A nanobody against a Solimonas DUF4426 protein

A proline, lying where a glycine-rich strand gives way to a loop, is the landmark of this site on the DUF4426 domain-containing protein from Solimonas. The binder is a nanobody, whose recognition loops are CDR1, CDR2 and CDR3. All structures and binding effects here come from computation rather than measurement.

Target: MPMAVRGPRLLAAGLLLALAAACGRAPPPPASGLEVEGGSLSFSAVQGQPAPPPPQTLVVRVDKDKAKRIGTGPAVGETADWFTARIDGEPPELKLVVSITRTTLPPGDYRAQLEVATGDAQENLLQTRPIELNYRVLFRP

Starting binder: EVQLVESGGGLVQAGESLRLSCAASGSNYGINSMGWYRQPPGKQREGVAAITFYGKASYAESVKGRFAISKANAKNTVYLQMNSLRPEDTAVYYCKVEQYGWEYWGQGTQVTVSS

Backbone model:
């Protein structure tokens, strides 16, 4: 009877190379958990012009491990009715898109404040970042 | 954590009016819109009316001209004036608030319209 004892070859797990290490090069999350590039936007229109000024954007960065929700809206107590805003894109880098909704205001300088906000999975507000909006309405020439 | 309290529901006869209220309370909030949905018996919930923070109202076609939505900014309160009520308006009416684009719902108030 032949005795054939073969030692098991260790299967080299080396088929999975160190290529996975390169996948960890994503931009670092913001240290504060929520950052908005810039703190203000400025718009202008001639009173009554048929098209509103073009939308403007700011870059928003979030730490997706901390924030389960992100949103935007008028700051607490804001009553201005001449703008709207939305968040476009996916974490960790998104865009705040702000649009003027009225050109019919009397000529003058208008200010408003909106916020970008993050929330947790329990619907608690985590952080807000204010954005100042400036809107100049010019006289018709 | 917006908290919503609806009121103003009840039993009325066809052709009568009701006014619903919804007060939003809680910590700091930036409210984008407030509105009303209804769920008729045995049917899915449907939109009725909504109003944005800048005052733009929208309505379901079935209620245009009969219902009017309004808000009191200082109270964070939305109202639904329901005129010329019909039996098919019978439903549980729910307040909805969007804060930063996040949706919050009230517990509902029953409206019953008898013929």
């Amino acid at each position: 009877m032949p005795m054939a004892v073969r030692g098991p070859r260790l299967l080299a797990a080396g088929l999975l190379l160190a290529l996975a290490a390169a996948c960890g090069r994503a931009p670092p999350p913001p240290a504060s958990g929520l950052e908005v590039e810039g703190g203000s936007l400025s718009f202008s229109a001639v009173q009554g012009q048929p098209a509103p000024p073009p939308p403007q954007t700011l870059v928003v960065r979030v730490d997706k491990d901390k924030a389960k929700r992100i949103g935007t809206g008028p700051a607490v107590g804001e009553t201005a009715d001449w703008f709207t805003a939305r968040i476009d894109g996916e974490p960790p880098e998104l865009k705040l898109v702000v649009s003027i909704t009225r050109t019919t205001l009397p000529p003058g300088d208008y200010r408003a404040q909106l916020e970008v906000a993050t929330g947790d999975a329990q619907e608690n507000l985590l952080q807000t970042r204010p954005i100042e909006l400036n809107y100049r309405v010019l006289f018709r020439p | 954590e917006v908290q919503l309290v609806e009121s103003g529901g009840g039993l009325v006869q066809a052709g009568e009016s009701l006014r619903l209220s919804c007060a939003a309370s809680g910590s700091n909030y930036g409210i984008n819109s407030m509105g009303w949905y209804r769920q008729p018996p045995g049917k899915q919930r449907e939109g009725v009316a909504a109003i944005t923070f800048y005052g733009k109202a929208s309505y379901a076609e079935s209620v245009k001209g009969r219902f009017a939505i309004s808000k009191a900014n200082a109270k964070n309160t939305v109202y639904l004036q329901m005129n010329s009520l019909r039996p098919e308006d019978t439903a549980v009416y729910y307040c909805k608030v969007e804060q930063y684009g996040w949706e919050y719902w009230g517990q509902g108030t029953q409206v019953t319209v008898s013929s």

That proline is the target's Pro74. Numbering is sequential along each chain, with no antibody scheme applied. Each variant mutates the template, the best binder so far, which initially has no reliably modelled position on the target.

Variant 1. The CDR1 mutations Asn28Tyr and Gly30Leu in the binder are predicted to weaken binding. Both add bulk, and the second removes a flexible glycine. Neither design docks convincingly, so contacts cannot explain the decline, and the starting binder remains the template.

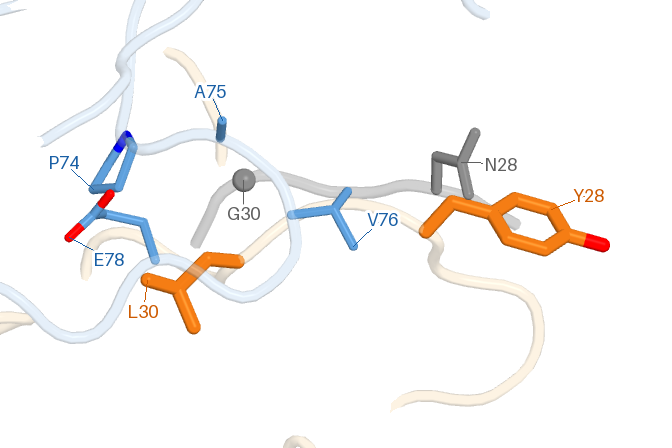
Asn28Tyr and Gly30Leu are shown with target Pro74, Ala75, Val76 and Glu78, with old side chains gray, new ones orange and target residues blue. The close-ups each come from a single predicted structure, whose polar contacts are dashed; only those that persist from model to model count as bonds in the text.

Variant 2. With Asn28Thr, Tyr29Leu, Ile31Gln and Tyr100Phe, the binder's predicted hold loosens. CDR1 trades an aromatic ring and a hydrophobic side chain for other chemistry, while CDR3 loses a hydroxyl. Again there is no dependable complex to interpret, and the mutations are dropped.

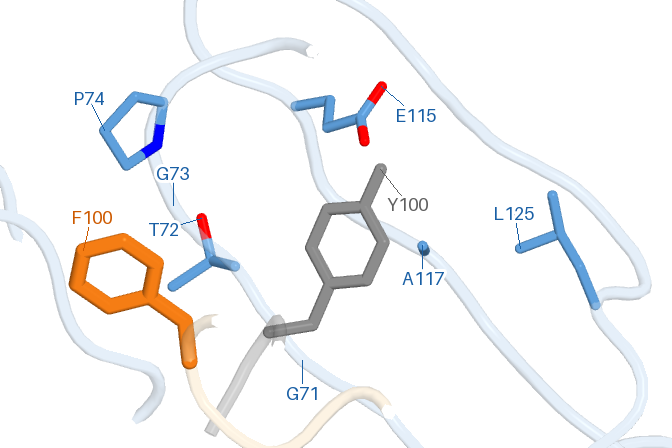
Tyr100Phe is shown with target Gly71 to Pro74, Glu115, Ala117 and Leu125.

Variant 3. Between the template and the variant carrying Tyr29His, Asn32His, Phe53Tyr and Trp102Tyr, the better predicted binder is the template. These mutations touch all three loops, yet the binder's placement stays uncertain and the cause is unknown.

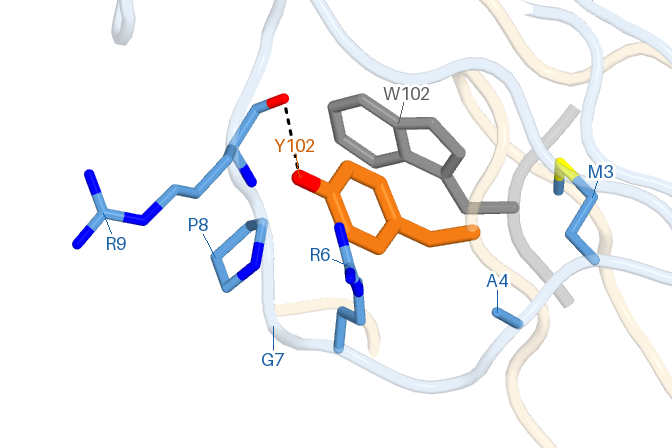
Trp102Tyr is shown with target Met3, Ala4 and Arg6 to Arg9, the old binder overlaid on the new pose.

Variant 4. Engineered into the template, Asn28Tyr and Phe53His greatly tighten predicted binding. A well-defined complex now appears. In CDR2, His53 rests against the target's Pro74 and Thr79 and hydrogen-bonds to the backbone of its Ala80, which a phenylalanine side chain cannot do. Binder Tyr28 only grazes target Val76. The contacts suggest the histidine matters more, although neither mutation is tested alone. This variant becomes the template.

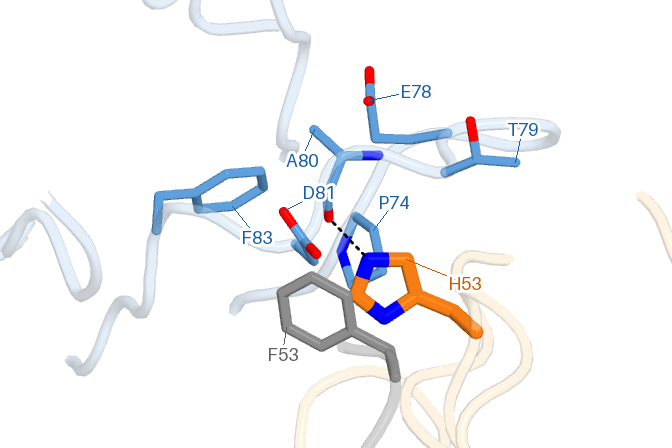
Phe53His is shown with target Pro74, Glu78 to Asp81 and Phe83.

Variant 5. Introduce Ser27Trp, Tyr28Ile, Tyr29Ser and Asn32Val, and the result is a predicted improvement in binding. Binder Trp27 settles against target Leu125, which binder Tyr29 and Tyr100 had covered. Val32 gives the target's Val76 a hydrophobic partner, while Ile28 and Ser29 only brush that residue. The binder's unchanged Ile31 gains contact with target Gly77 and Thr79, including a backbone hydrogen bond to the glycine. All four mutations are carried forward, with the credit unresolved.

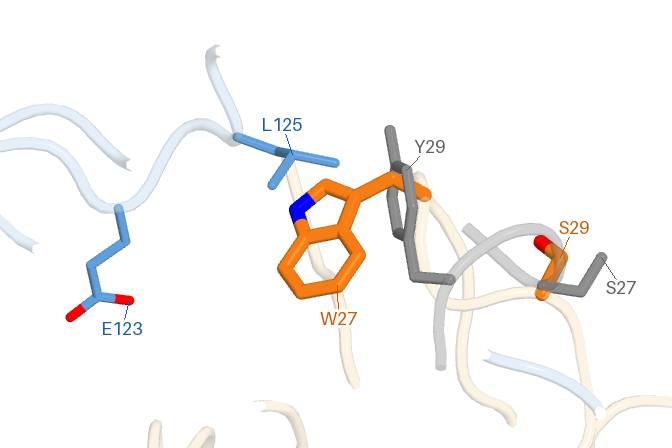
Ser27Trp and Tyr29Ser are shown with target Glu123 and Leu125, the old binder overlaid on the new pose.

Variant 6. Given Gly30Phe and Tyr54Leu, the model expects greatly diminished binding. In the template, Gly30 skims target Val76 and Tyr54 lies against target Thr79 and Asp81. The variant no longer docks reliably. Crowding in CDR1 or loss of the CDR2 ring could be responsible, and neither mutation is kept.

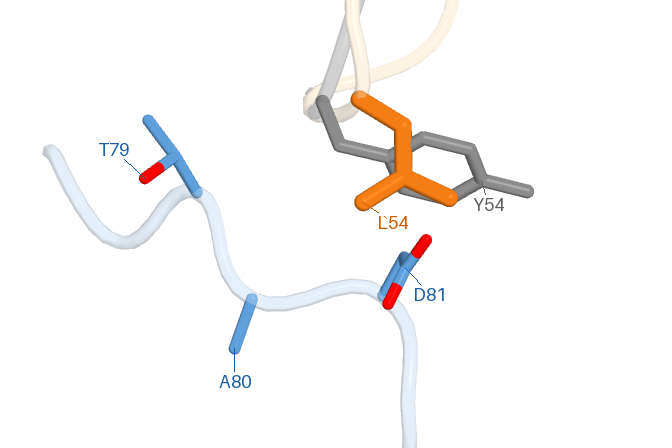
Tyr54Leu is shown with target Thr79, Ala80 and Asp81, the variant overlaid on the template's pose.

Variant 7. The binder mutations Trp27Ser, Ile28Asn, Val32Asn and Trp102Phe leave predicted binding about as it is. The binder shifts, and its smaller Phe102 keeps target Arg69 and Ile70 but loses Gly71, Ala117, Thr118 and Leu125. In CDR1, the Ile31 contacts give way to hydrogen bonds: Ser29 to target Glu115 and the Val76 backbone, Gly30 to the target's Pro74 backbone, and Asn32 to its Thr72 backbone. Gains and losses may cancel, and the template stands.

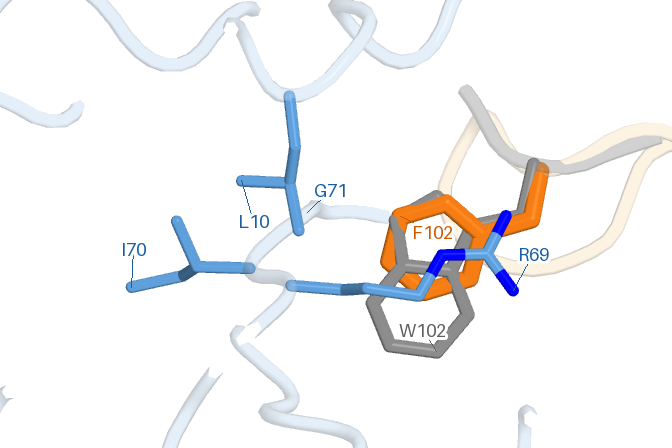
Trp102Phe is shown with target Leu10, Arg69, Ile70 and Gly71, the old binder overlaid on the new pose.

Variant 8. With Ser29Asn, Tyr54Asn, Gly101Tyr and Tyr104Phe, the predicted hold loosens sharply. Binder Asn29 gains a hydrogen bond to target Glu115, and Gly30 one to Pro74, but the Ile31 contacts vanish. Asn54 keeps target Thr79 and loses Asp81, Phe104 draws back from target Glu123, and the bulky Tyr101 makes only glancing contact. The losses apparently outweigh the new bonds, and the variant is set aside.

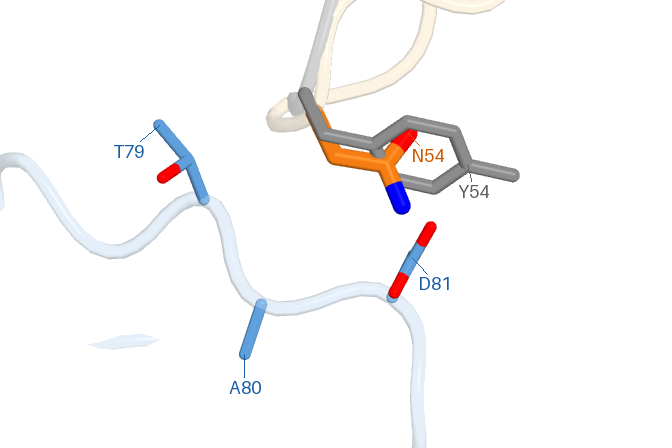
Tyr54Asn is shown with target Thr79, Ala80 and Asp81.

Variant 9. Between the template and the Trp27Ser, Val32Asn variant, the better predicted binder is the variant, which becomes the template. Both mutations restore starting residues that touch the target only lightly. Packing against target Leu125 and Val76 at these positions is lost, along with the Ile31 contacts. In exchange, binder Ser29 hydrogen-bonds to target Glu115 and the Val76 backbone, and Gly30 pairs with the Pro74 backbone. CDR1 seems better served by these bonds than by hydrophobic bulk. Variant 7 differs only by Ile28Asn and Trp102Phe, so that pair erases the gain.

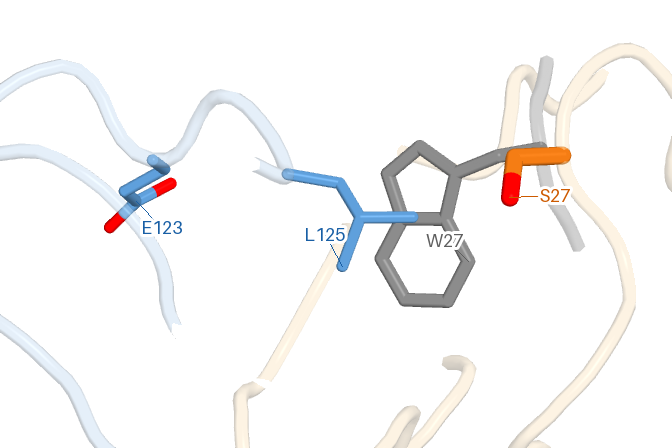
Trp27Ser is shown with target Glu123 and Leu125.

Variant 10. Engineered into the template, Tyr54Lys and Glu103Gln greatly loosen predicted binding. Lysine might seem a natural partner for the target's Asp81, and Lys54 does contact it, but it gives up the tyrosine's contact with Thr79. Gln103 loses the slight touch that Glu103 had on target Arg69, and perhaps a charge attraction too. Either could matter, and both are dropped.

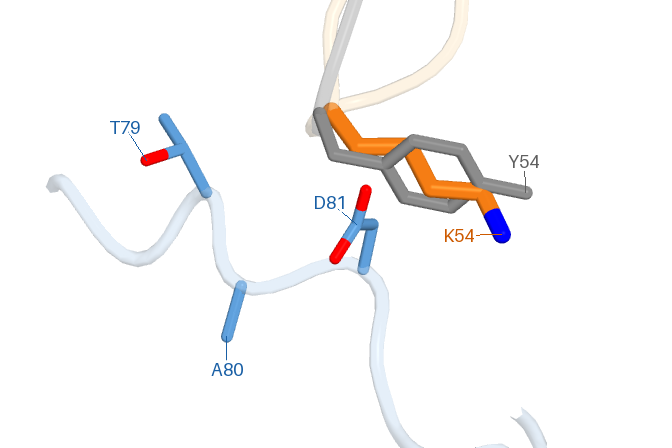
Tyr54Lys is shown with target Thr79, Ala80 and Asp81.

Variant 11. Introduce Ile31Val and Tyr100Lys, and a steep decline in binding is predicted. The template's Tyr100 lies across target Gly71, Thr72, Ala117 and Leu125, hydrogen-bonding to Glu115 and, backbone to backbone, to Thr72. Its Ile31 merely brushes target Pro74. The variant has no trustworthy placement and is discarded. The lost ring is the likelier cause, since a flexible lysine would cover these small and hydrophobic residues poorly.

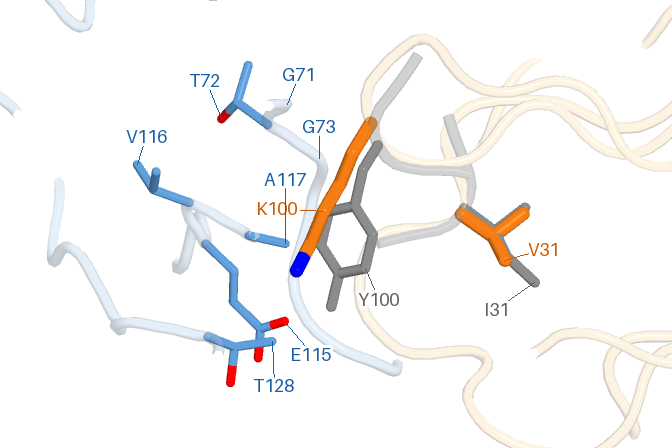
Tyr100Lys and Ile31Val are shown with target Gly71 to Gly73, Glu115 to Ala117 and Thr128, the variant overlaid on the template's pose.

Variant 12. Given Ser29Thr, Tyr100Gly, Trp102Ser and Tyr104Ile, the model expects much poorer binding. CDR3 loses its aromatic rings at once, including Trp102, which spans target Arg69 to Gly71, Ala117, Thr118 and Leu125, and Tyr104, which hydrogen-bonds to the target's Glu123 backbone. No clear complex forms, plausibly because so much contact surface is gone. The template stays.

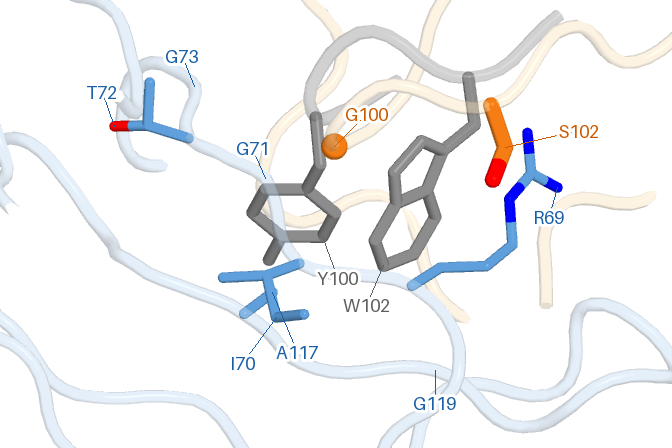
Tyr100Gly and Trp102Ser are shown with target Arg69 to Gly73, Ala117 and Gly119, the variant overlaid on the template's pose.

Variant 13. The binder mutations Ile28Leu, Ser29Asp, Tyr100Leu and Trp102Leu are predicted to weaken binding severely. Docking becomes uncertain, and none is retained. Leucines are hydrophobic but probably cannot match the broad, flat rings of CDR3. Asp29 would also bring a negative charge to where the serine bonds with target Glu115.

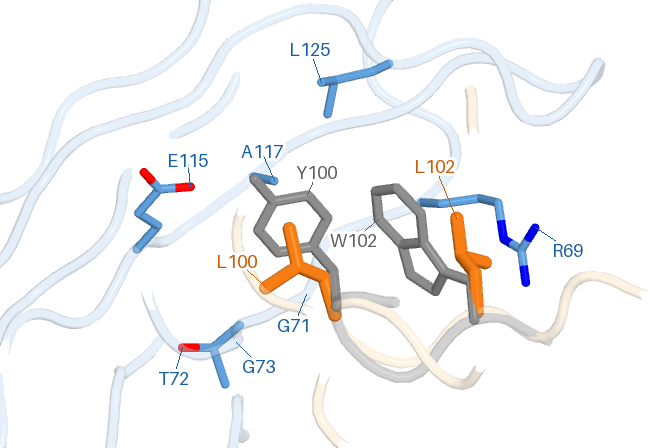
Tyr100Leu and Trp102Leu are shown with target Arg69, Gly71 to Gly73, Glu115, Ala117 and Leu125, the variant overlaid on the template's pose.

Variant 14. With Gly30Phe and Tyr54His, the predicted hold loosens greatly, and the template is kept. Binder His54 preserves the contacts with target Thr79 and Asp81. Phe30 leans on target Val76, but the backbone bond to Pro74 disappears, as does the bond from binder Ser29 to the Val76 backbone. This suggests that CDR1 needs glycine's small size or flexibility, consistent with variants 1 and 6, although position 30 never changes alone.

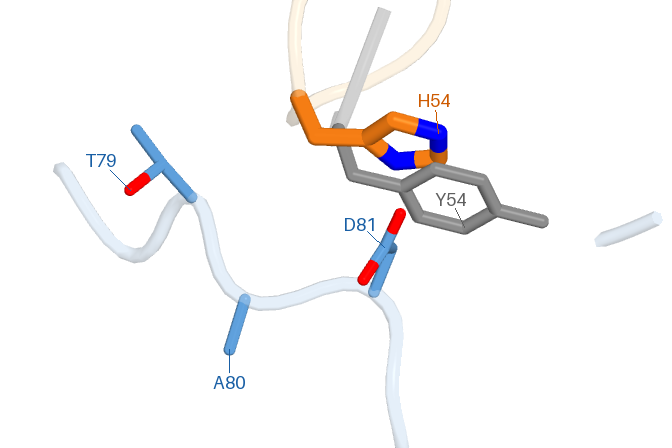
Tyr54His is shown with target Thr79, Ala80 and Asp81.

Variant 15. Between the template and the variant carrying Ser29Asp, Tyr54Phe, Tyr100Pro and Tyr104Phe, the better predicted binder is the template, by far. The variant cannot be placed with confidence. Proline removes the ring and backbone NH at position 100, Asp29 may repel target Glu115, and both phenylalanines lack tyrosine's hydroxyl. These effects cannot be separated.

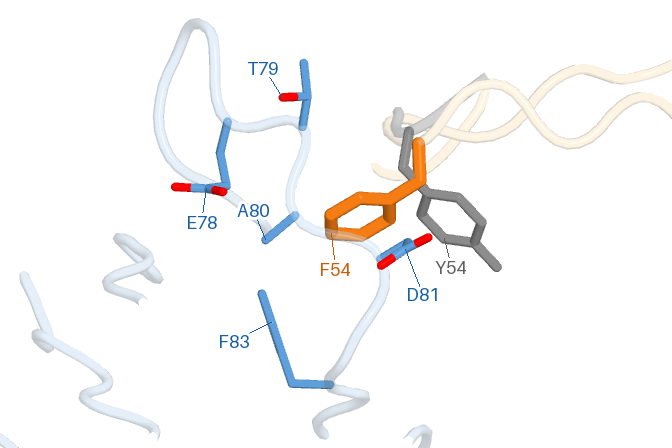
Tyr54Phe is shown with target Glu78 to Asp81 and Phe83, the variant overlaid on the template's pose.

The best design overall is variant 9, which differs from the start by Asn28Ile, Tyr29Ser and Phe53His. Its predicted binding is far better, and its interface is modelled with confidence.

Final binder: EVQLVESGGGLVQAGESLRLSCAASGSISGINSMGWYRQPPGKQREGVAAITHYGKASYAESVKGRFAISKANAKNTVYLQMNSLRPEDTAVYYCKVEQYGWEYWGQGTQVTVSS

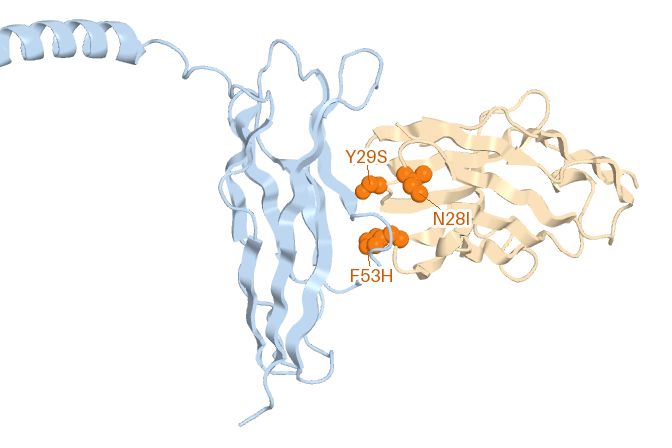
The whole final complex shows the target in pale blue, the binder in pale orange and the side chains that differ from the start as orange spheres.

The predictions favor broad aromatics in CDR3, with Tyr100 and Trp102 covering the target's strands around Gly71 and Ala117, and Tyr104 reaching its Glu123 backbone. In CDR2, they favor hydrogen-bonding rings: His53 against target Pro74 and the Ala80 backbone, and Tyr54 across target Thr79 and Asp81. In CDR1, they favor a hydrophobic Ile28 on target Val76, a small polar Ser29 bonding to target Glu115 and the Val76 backbone, and Gly30 pairing with the target's Pro74 backbone.

They disfavor bulk at binder position 30, an acid at 29, replacement of Tyr54 or Tyr100, a smaller side chain at 102, and paired hydrophobic residues at 27 and 32. Because every variant combines mutations, these preferences for individual positions remain inferences.